Designing a minibinder against the toxin HigB-2

The target is toxin HigB-2 from Methanosarcinales, and the sequence shown may be a single domain of the protein. The site considered here combines a helical face with neighbouring loops. All structures and binding effects below are predicted by computation, and none has been measured experimentally.

Target sequence: MVDVKFEAVPEFRKELKKLSKKYRSLNNDFENFQKVLTKTLPNHTSGTFEISGLGANVKTPIYKVKNFRSRDFRGKGCRSGFRIIYAHMQDSEKIIFIEIYHKSNKSNHVVETIKKYFEEI

Starting binder, 70 residues: DEMRARELIREVRELIKLVGPDYQVFFRGDLLNAEEAFNGGGRLSKKQLQEIIDDLLKIRKNTRLVYANQ

Co-folded model of the target and the binder:
Amino acid sequence: MVDVKFEAVPEFRKELKKLSKKYRSLNNDFENFQKVLTKTLPNHTSGTFEISGLGANVKTPIYKVKNFRSRDFRGKGCRSGFRIIYAHMQDSEKIIFIEIYHKSNKSNHVVETIKKYFEEI
Amino acid sequence: DEMRARELIREVRELIKLVGPDYQVFFRGDLLNAEEAFNGGGRLSKKQLQEIIDDLLKIRKNTRLVYANQ
Repeated sequence: MVDVKFEAVPEFRKELKKLSKKYRSLNNDFENFQKVLTKTLPNHTSGTFEISGLGANVKTPIYKVKNFRSRDFRGKGCRSGFRIIYAHMQDSEKIIFIEIYHKSNKSNHVVETIKKYFEEI
Repeated sequence: DEMRARELIREVRELIKLVGPDYQVFFRGDLLNAEEAFNGGGRLSKKQLQEIIDDLLKIRKNTRLVYANQ
């Protein structure tokens, strides 16, 4: 069993708190997602993709979760509409959550937030 | 390779029964998504079918990892 450390940037914590007021199961869904990752890393979950096009100075692998499970969307399978962005620090088995959003509020992630925390000059 | 996808779906479905309830909910959702792609209303290209098989193999691997580590 790999010991995985989970962290989150302030933007993620704010977005999660805001969304949790509207989507009551979201905190539990997120905790369950973390439990699964603890068991599967270094393998990522189905429907998780590495983000490309971040430039040569973003060296930490960044992933986007498109198939996020939500109890509030039980009849829709993996089509909850939530998107999660995280960095995977492979050497330390650390996951850093960067952004969470619902696709009804945004069409895509915000590259500037990723670069704020992971761009190396 | 439709037969391979059907065999993987059956195998993964049975494998999911062996993990704890929260993991079952998670992987049933993953399997449902793959099944919807496989059973979609039309002929699957070779590329589409291979993508579905690759997804099913990933679900199987992750379910096996959860089973082994629970």

On the target, the helical part of the site comprises N32, F33, K35, V36, K39 and T40. Loops supply M1, N43 to G47, N67 to R69, R71 and S80. The starting binder has no reliably predicted position on the target. Each trial makes one mutation in the parent, meaning the best design so far, and is compared with that parent.

Trial 1. D22→H, in the binder's second helix, is predicted to impair binding. An acidic side chain gives way to a larger, mostly neutral ring. Neither version is placed with confidence, so the comparison is uncertain and no contact can explain it. The parent keeps D22.

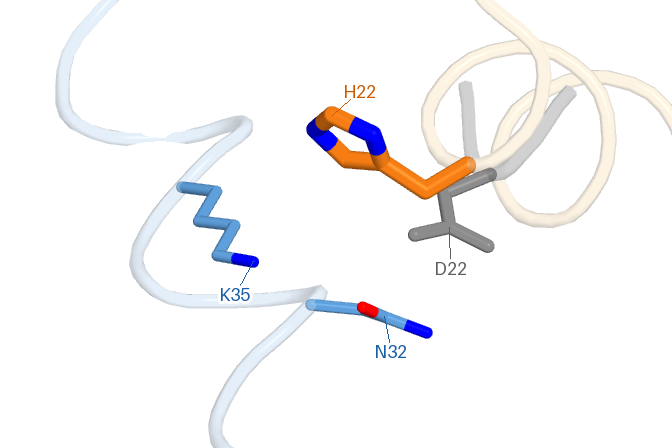
Binder mutation D22→H near target N32 and K35, with the old side chain in gray, the new one in orange and target residues in blue. In every panel, a dashed line is a polar contact in that particular model; the text counts only contacts that most of the models share.

Trial 2. With K58→R, in the third helix, predicted affinity decreases. The positive charge remains, now spread over a broader guanidinium group. The binder still lacks a dependable pose, which leaves the cause unknown, and K58 stays.

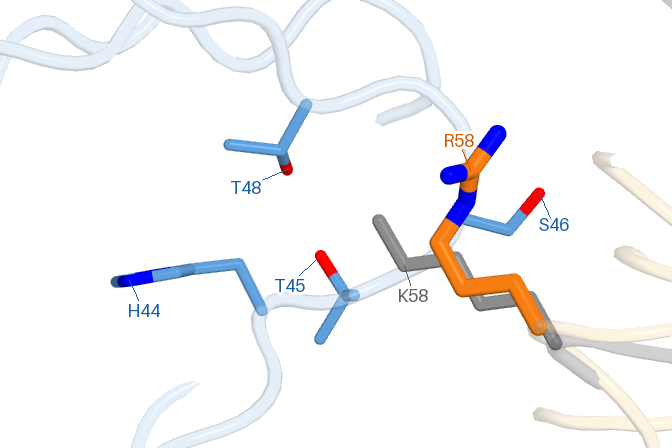
Binder mutation K58→R with target H44, T45, S46 and T48.

Trial 3. D55→S, also in the third helix, is predicted to be deleterious. Serine removes a negative charge and shortens the side chain, but with both designs uncertainly placed, neither change can be tied to the target. The mutation is dropped.

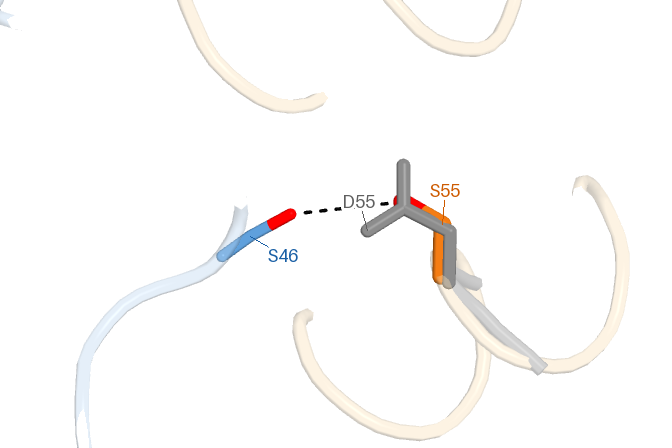
Binder mutation D55→S beside target S46.

Trial 4. Q70→F, in the loop at the binder's C-terminus, lowers predicted affinity. An aromatic ring can help when it has a surface to lie against, yet no trustworthy pose emerges here to show one. The starting design remains the parent.

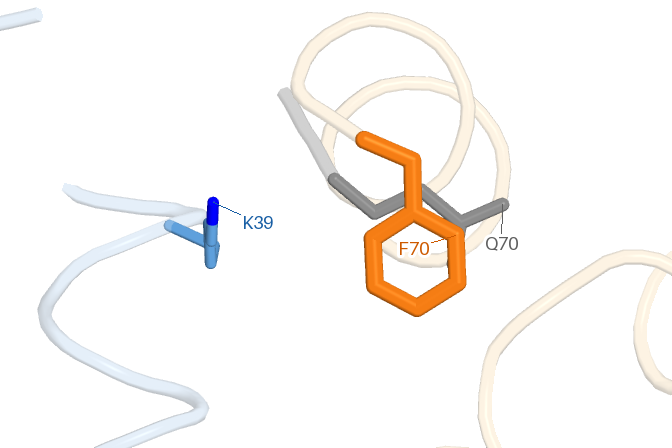
Binder mutation Q70→F near target K39.

Trial 5. D30→Q, in the second helix, is predicted to improve binding greatly. The binder now settles into a confident pose, in which Q30 rests against target S46 and hydrogen bonds to its backbone. Glutamine is longer than aspartate, carries no charge, and can both donate and accept hydrogen bonds, which plausibly suits an exposed stretch of loop backbone. This design becomes the parent.

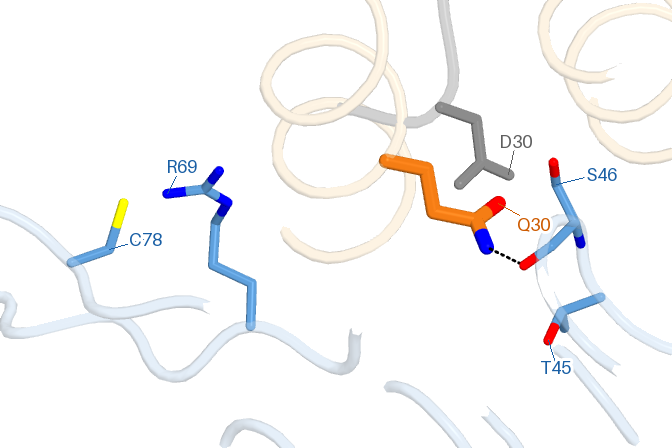
Binder mutation D30→Q with target T45, S46, R69 and C78.

Trial 6. L65→F, in the third helix, brings a large decrease in predicted affinity. Leucine lies against target T40 and N43, whereas phenylalanine meets K39 and T40. Binder N69 also loses its hydrogen bond to the backbone of target K39. The rigid ring seems to fit this spot poorly and to disturb its neighbour, so L65 is retained.

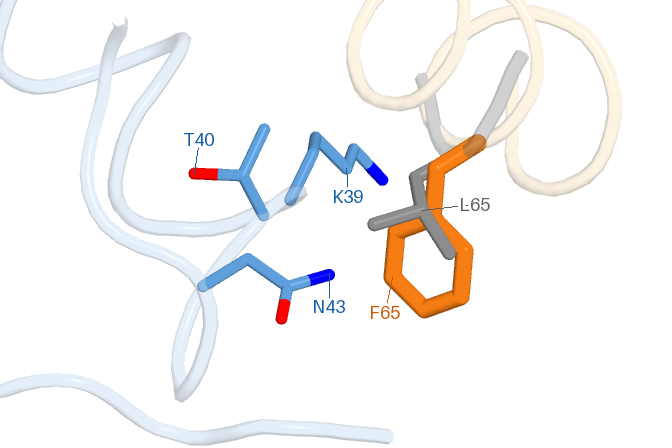
Binder mutation L65→F with target K39, T40 and N43.

Trial 7. N62→S, one helical turn from L65, is predicted to impair binding. Asparagine packs against target T40 and hydrogen bonds to the backbone of H44. Serine only grazes T40 and the H44 to S46 stretch, probably because it is too short. A new hydrogen bond from binder K61 to target N43 does not make up the difference, and the parent keeps N62.

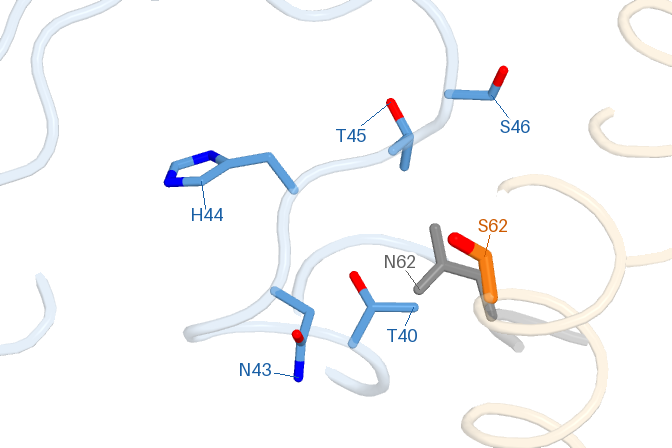
Binder mutation N62→S with target T40, N43, H44, T45 and S46.

Trial 8. For V66→A, in the third helix, predicted affinity falls sharply. Valine packs against target K39, which alanine hardly reaches. Farther away, binder D22 loses its packing on target N32, and binder D55 trades a backbone hydrogen bond to target S46 for one from its side chain. Lysine has a long hydrocarbon stem, and covering it may help hold the whole binder in position. V66 stays.

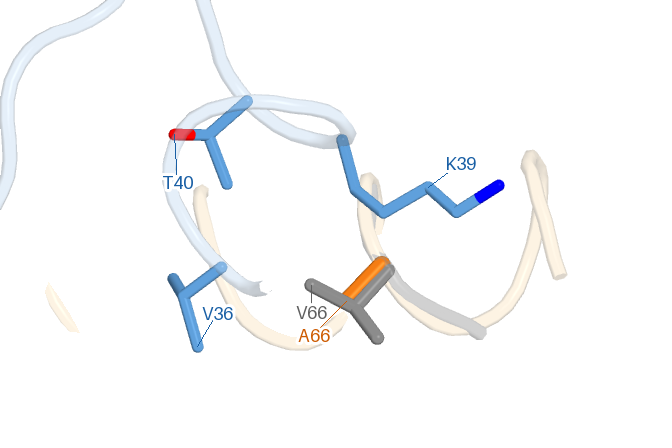
Binder mutation V66→A with target V36, K39 and T40.

Trial 9. Q30→E is predicted to be strongly deleterious. Glutamate has nearly the same shape as glutamine, and it keeps both the packing on target S46 and the hydrogen bond to its backbone. The differences lie elsewhere: binder L32 loses its packing on target R69, and binder N33 loses hydrogen bonds to R69 and the backbone of N67. Binder E36 gains a salt bridge with target R79 and binder K61 gains packing on target N43, without rescuing the design. Since aspartate also fares poorly at position 30, a negative charge seems unwelcome there. Q30 is kept.

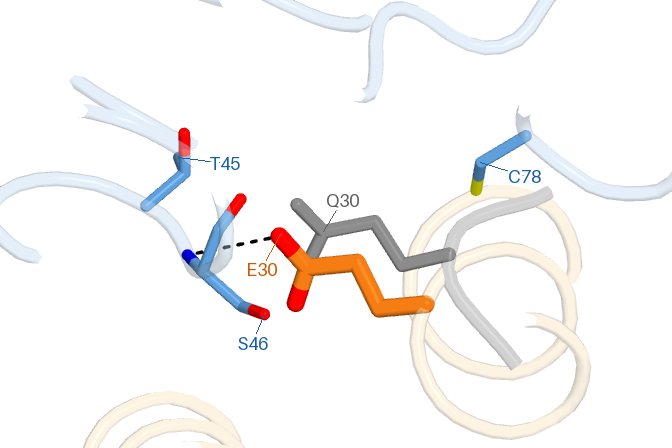
Binder mutation Q30→E with target T45, S46 and C78.

Trial 10. Y23→V, in the second helix, greatly reduces predicted affinity. Tyrosine spans K35, V36 and K39 on the target helix, while valine reaches only V36. Binder D22 also loses its packing on target N32, and the backbone of binder N69 loses its hydrogen bond to target K39. A broad ring can cover the valine and both lysine stems at once, which likely explains why hydrophobicity alone is insufficient. The parent keeps Y23.

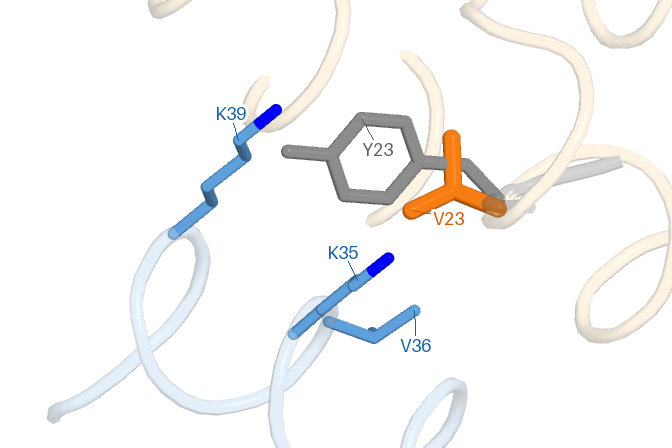
Binder mutation Y23→V with target K35, V36 and K39.

Trial 11. F27→T, a turn along the same helix, is predicted to impair binding severely. Phenylalanine packs against target V36, and with the small, polar threonine the binder can no longer be placed confidently. This suggests that the nonpolar contact helps anchor the complex. The mutation is discarded.

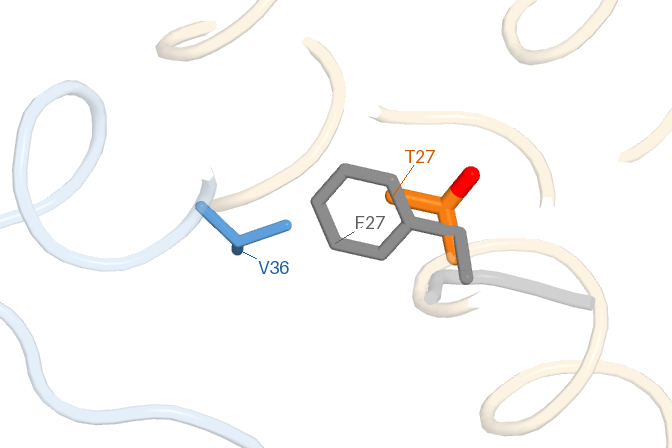
Binder mutation F27→T beside target V36.

Trial 12. Predicted affinity decreases with L32→V, in the second helix. Both side chains pack against target R69, so the contacts do not explain the result. Valine's shorter reach or its lower preference for helices could contribute. L32 remains.

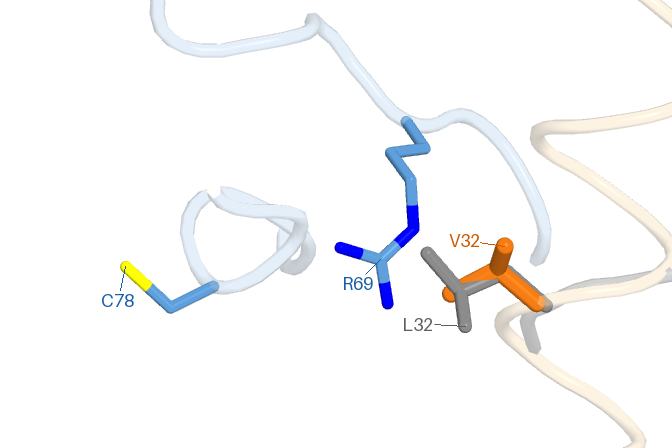
Binder mutation L32→V with target R69 and C78.

Trial 13. F26→Y, in the second helix, is predicted to be highly deleterious. Both rings pack against target F33, V36 and T45, and tyrosine even adds a hydrogen bond to T45. However, the backbone of binder D55 loses its hydrogen bond to target S46. The hydroxyl may crowd a snug, largely nonpolar patch or be costly to strip of water, so an extra hydrogen bond need not be a net gain. F26 stays.

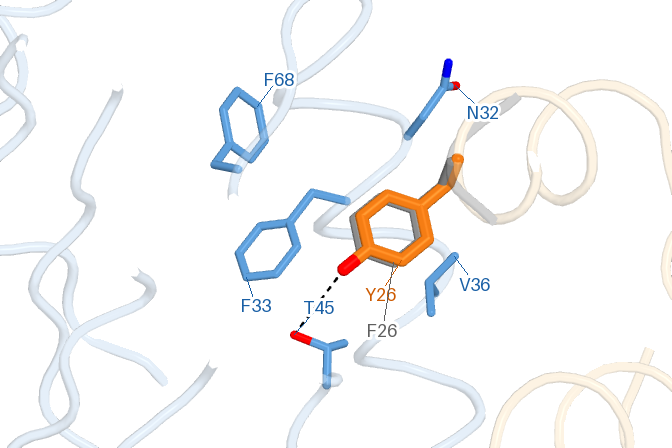
Binder mutation F26→Y with target N32, F33, V36, T45 and F68.

Trial 14. Q30→I causes a steep drop in predicted affinity, and the pose becomes unreliable. Isoleucine's side chain cannot make glutamine's hydrogen bond to the backbone of target S46. Read alongside the aspartate and glutamate results, this suggests that the position needs a side chain that is polar as well as uncharged. The parent retains Q30.

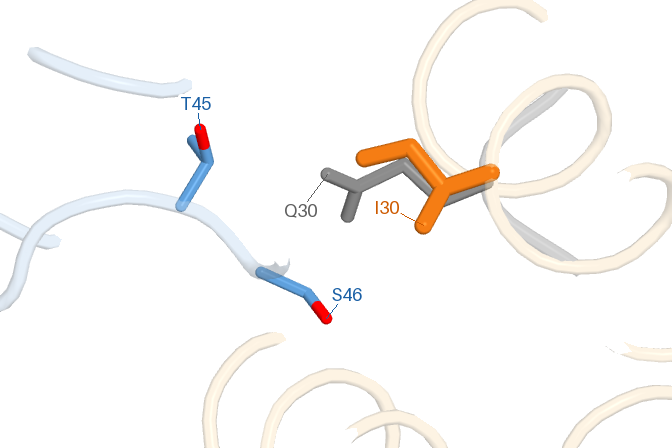
Binder mutation Q30→I, laid onto the parent's pose, with target T45 and S46.

Trial 15. F27→E is predicted to weaken binding greatly. A carboxylate replaces the ring that lies against target V36, and as with threonine, no dependable pose remains. Both substitutes are smaller and more polar than phenylalanine, so the loss of nonpolar bulk is a likely common cause. F27 is kept.

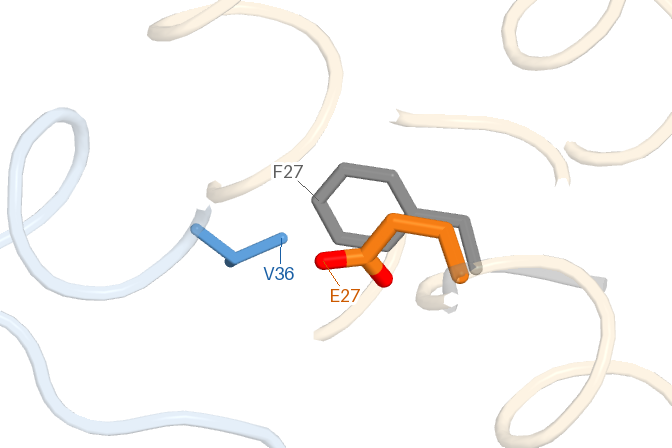
Binder mutation F27→E, laid onto the parent's pose, beside target V36.

Trial 16. V25→A, in the second helix, is predicted to be beneficial. Valine packs against target R71, whereas alanine only brushes N32 and R71, so added contact cannot account for the gain. Alanine may relieve crowding, or its stronger helical preference may steady the helix that carries Y23, F26 and F27. The mutation is carried forward.

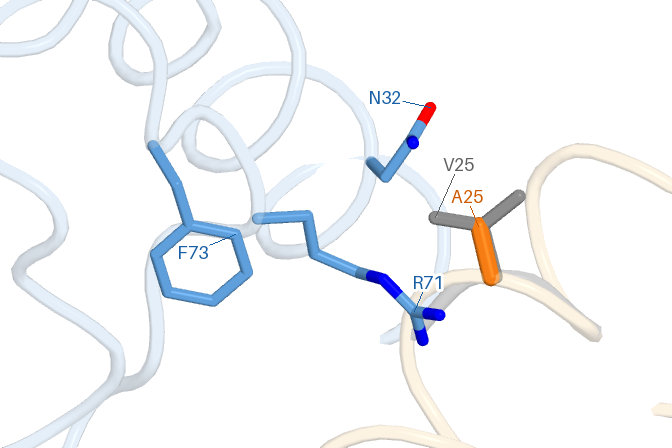
Binder mutation V25→A with target N32, R71 and F73.

The best design overall combines D30→Q and V25→A. It has a confidently modelled interface and is predicted to bind far better than the starting design.

Final binder: DEMRARELIREVRELIKLVGPDYQAFFRGQLLNAEEAFNGGGRLSKKQLQEIIDDLLKIRKNTRLVYANQ

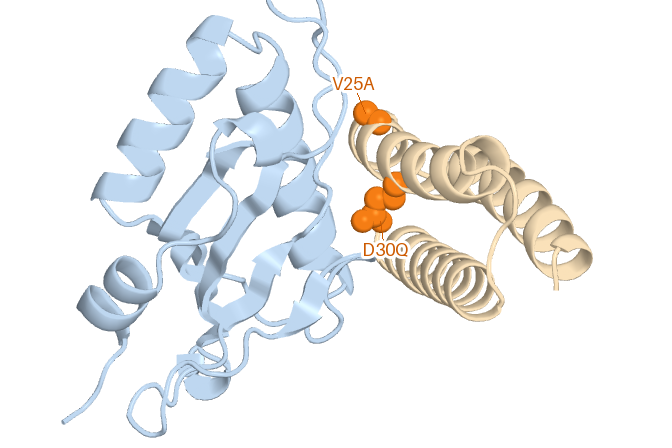
The final complex, with the target in pale blue, the binder in pale orange and the side chains that differ from the start as orange spheres.

For this target, the predictions favor aromatic cover around V36. The binder's second helix supplies it through Y23, which also spans target K35 and K39, through F26, which also meets target F33 and T45, and through F27. The third helix adds aliphatic packing, with V66 on target K39 and L65 on target T40 and N43.

At the target's loops, the predictions favor neutral amides that reach the backbone: binder Q30 for target S46 and binder N62 for target H44. Leucine is preferred to valine at binder position 32, against target R69, and alanine to valine at position 25, near target R71. The final model also has salt bridges from binder D22 to target K35 and from binder E36 to target R69, plus hydrogen bonds from binder N33 and N69, although no trial tests these in an established pose.

The changes to avoid in the binder, by these predictions, are an acidic or nonpolar side chain at 30, smaller side chains at 23, 27, 32, 62 and 66, a hydroxyl on the ring at 26, and a bulky ring at 65.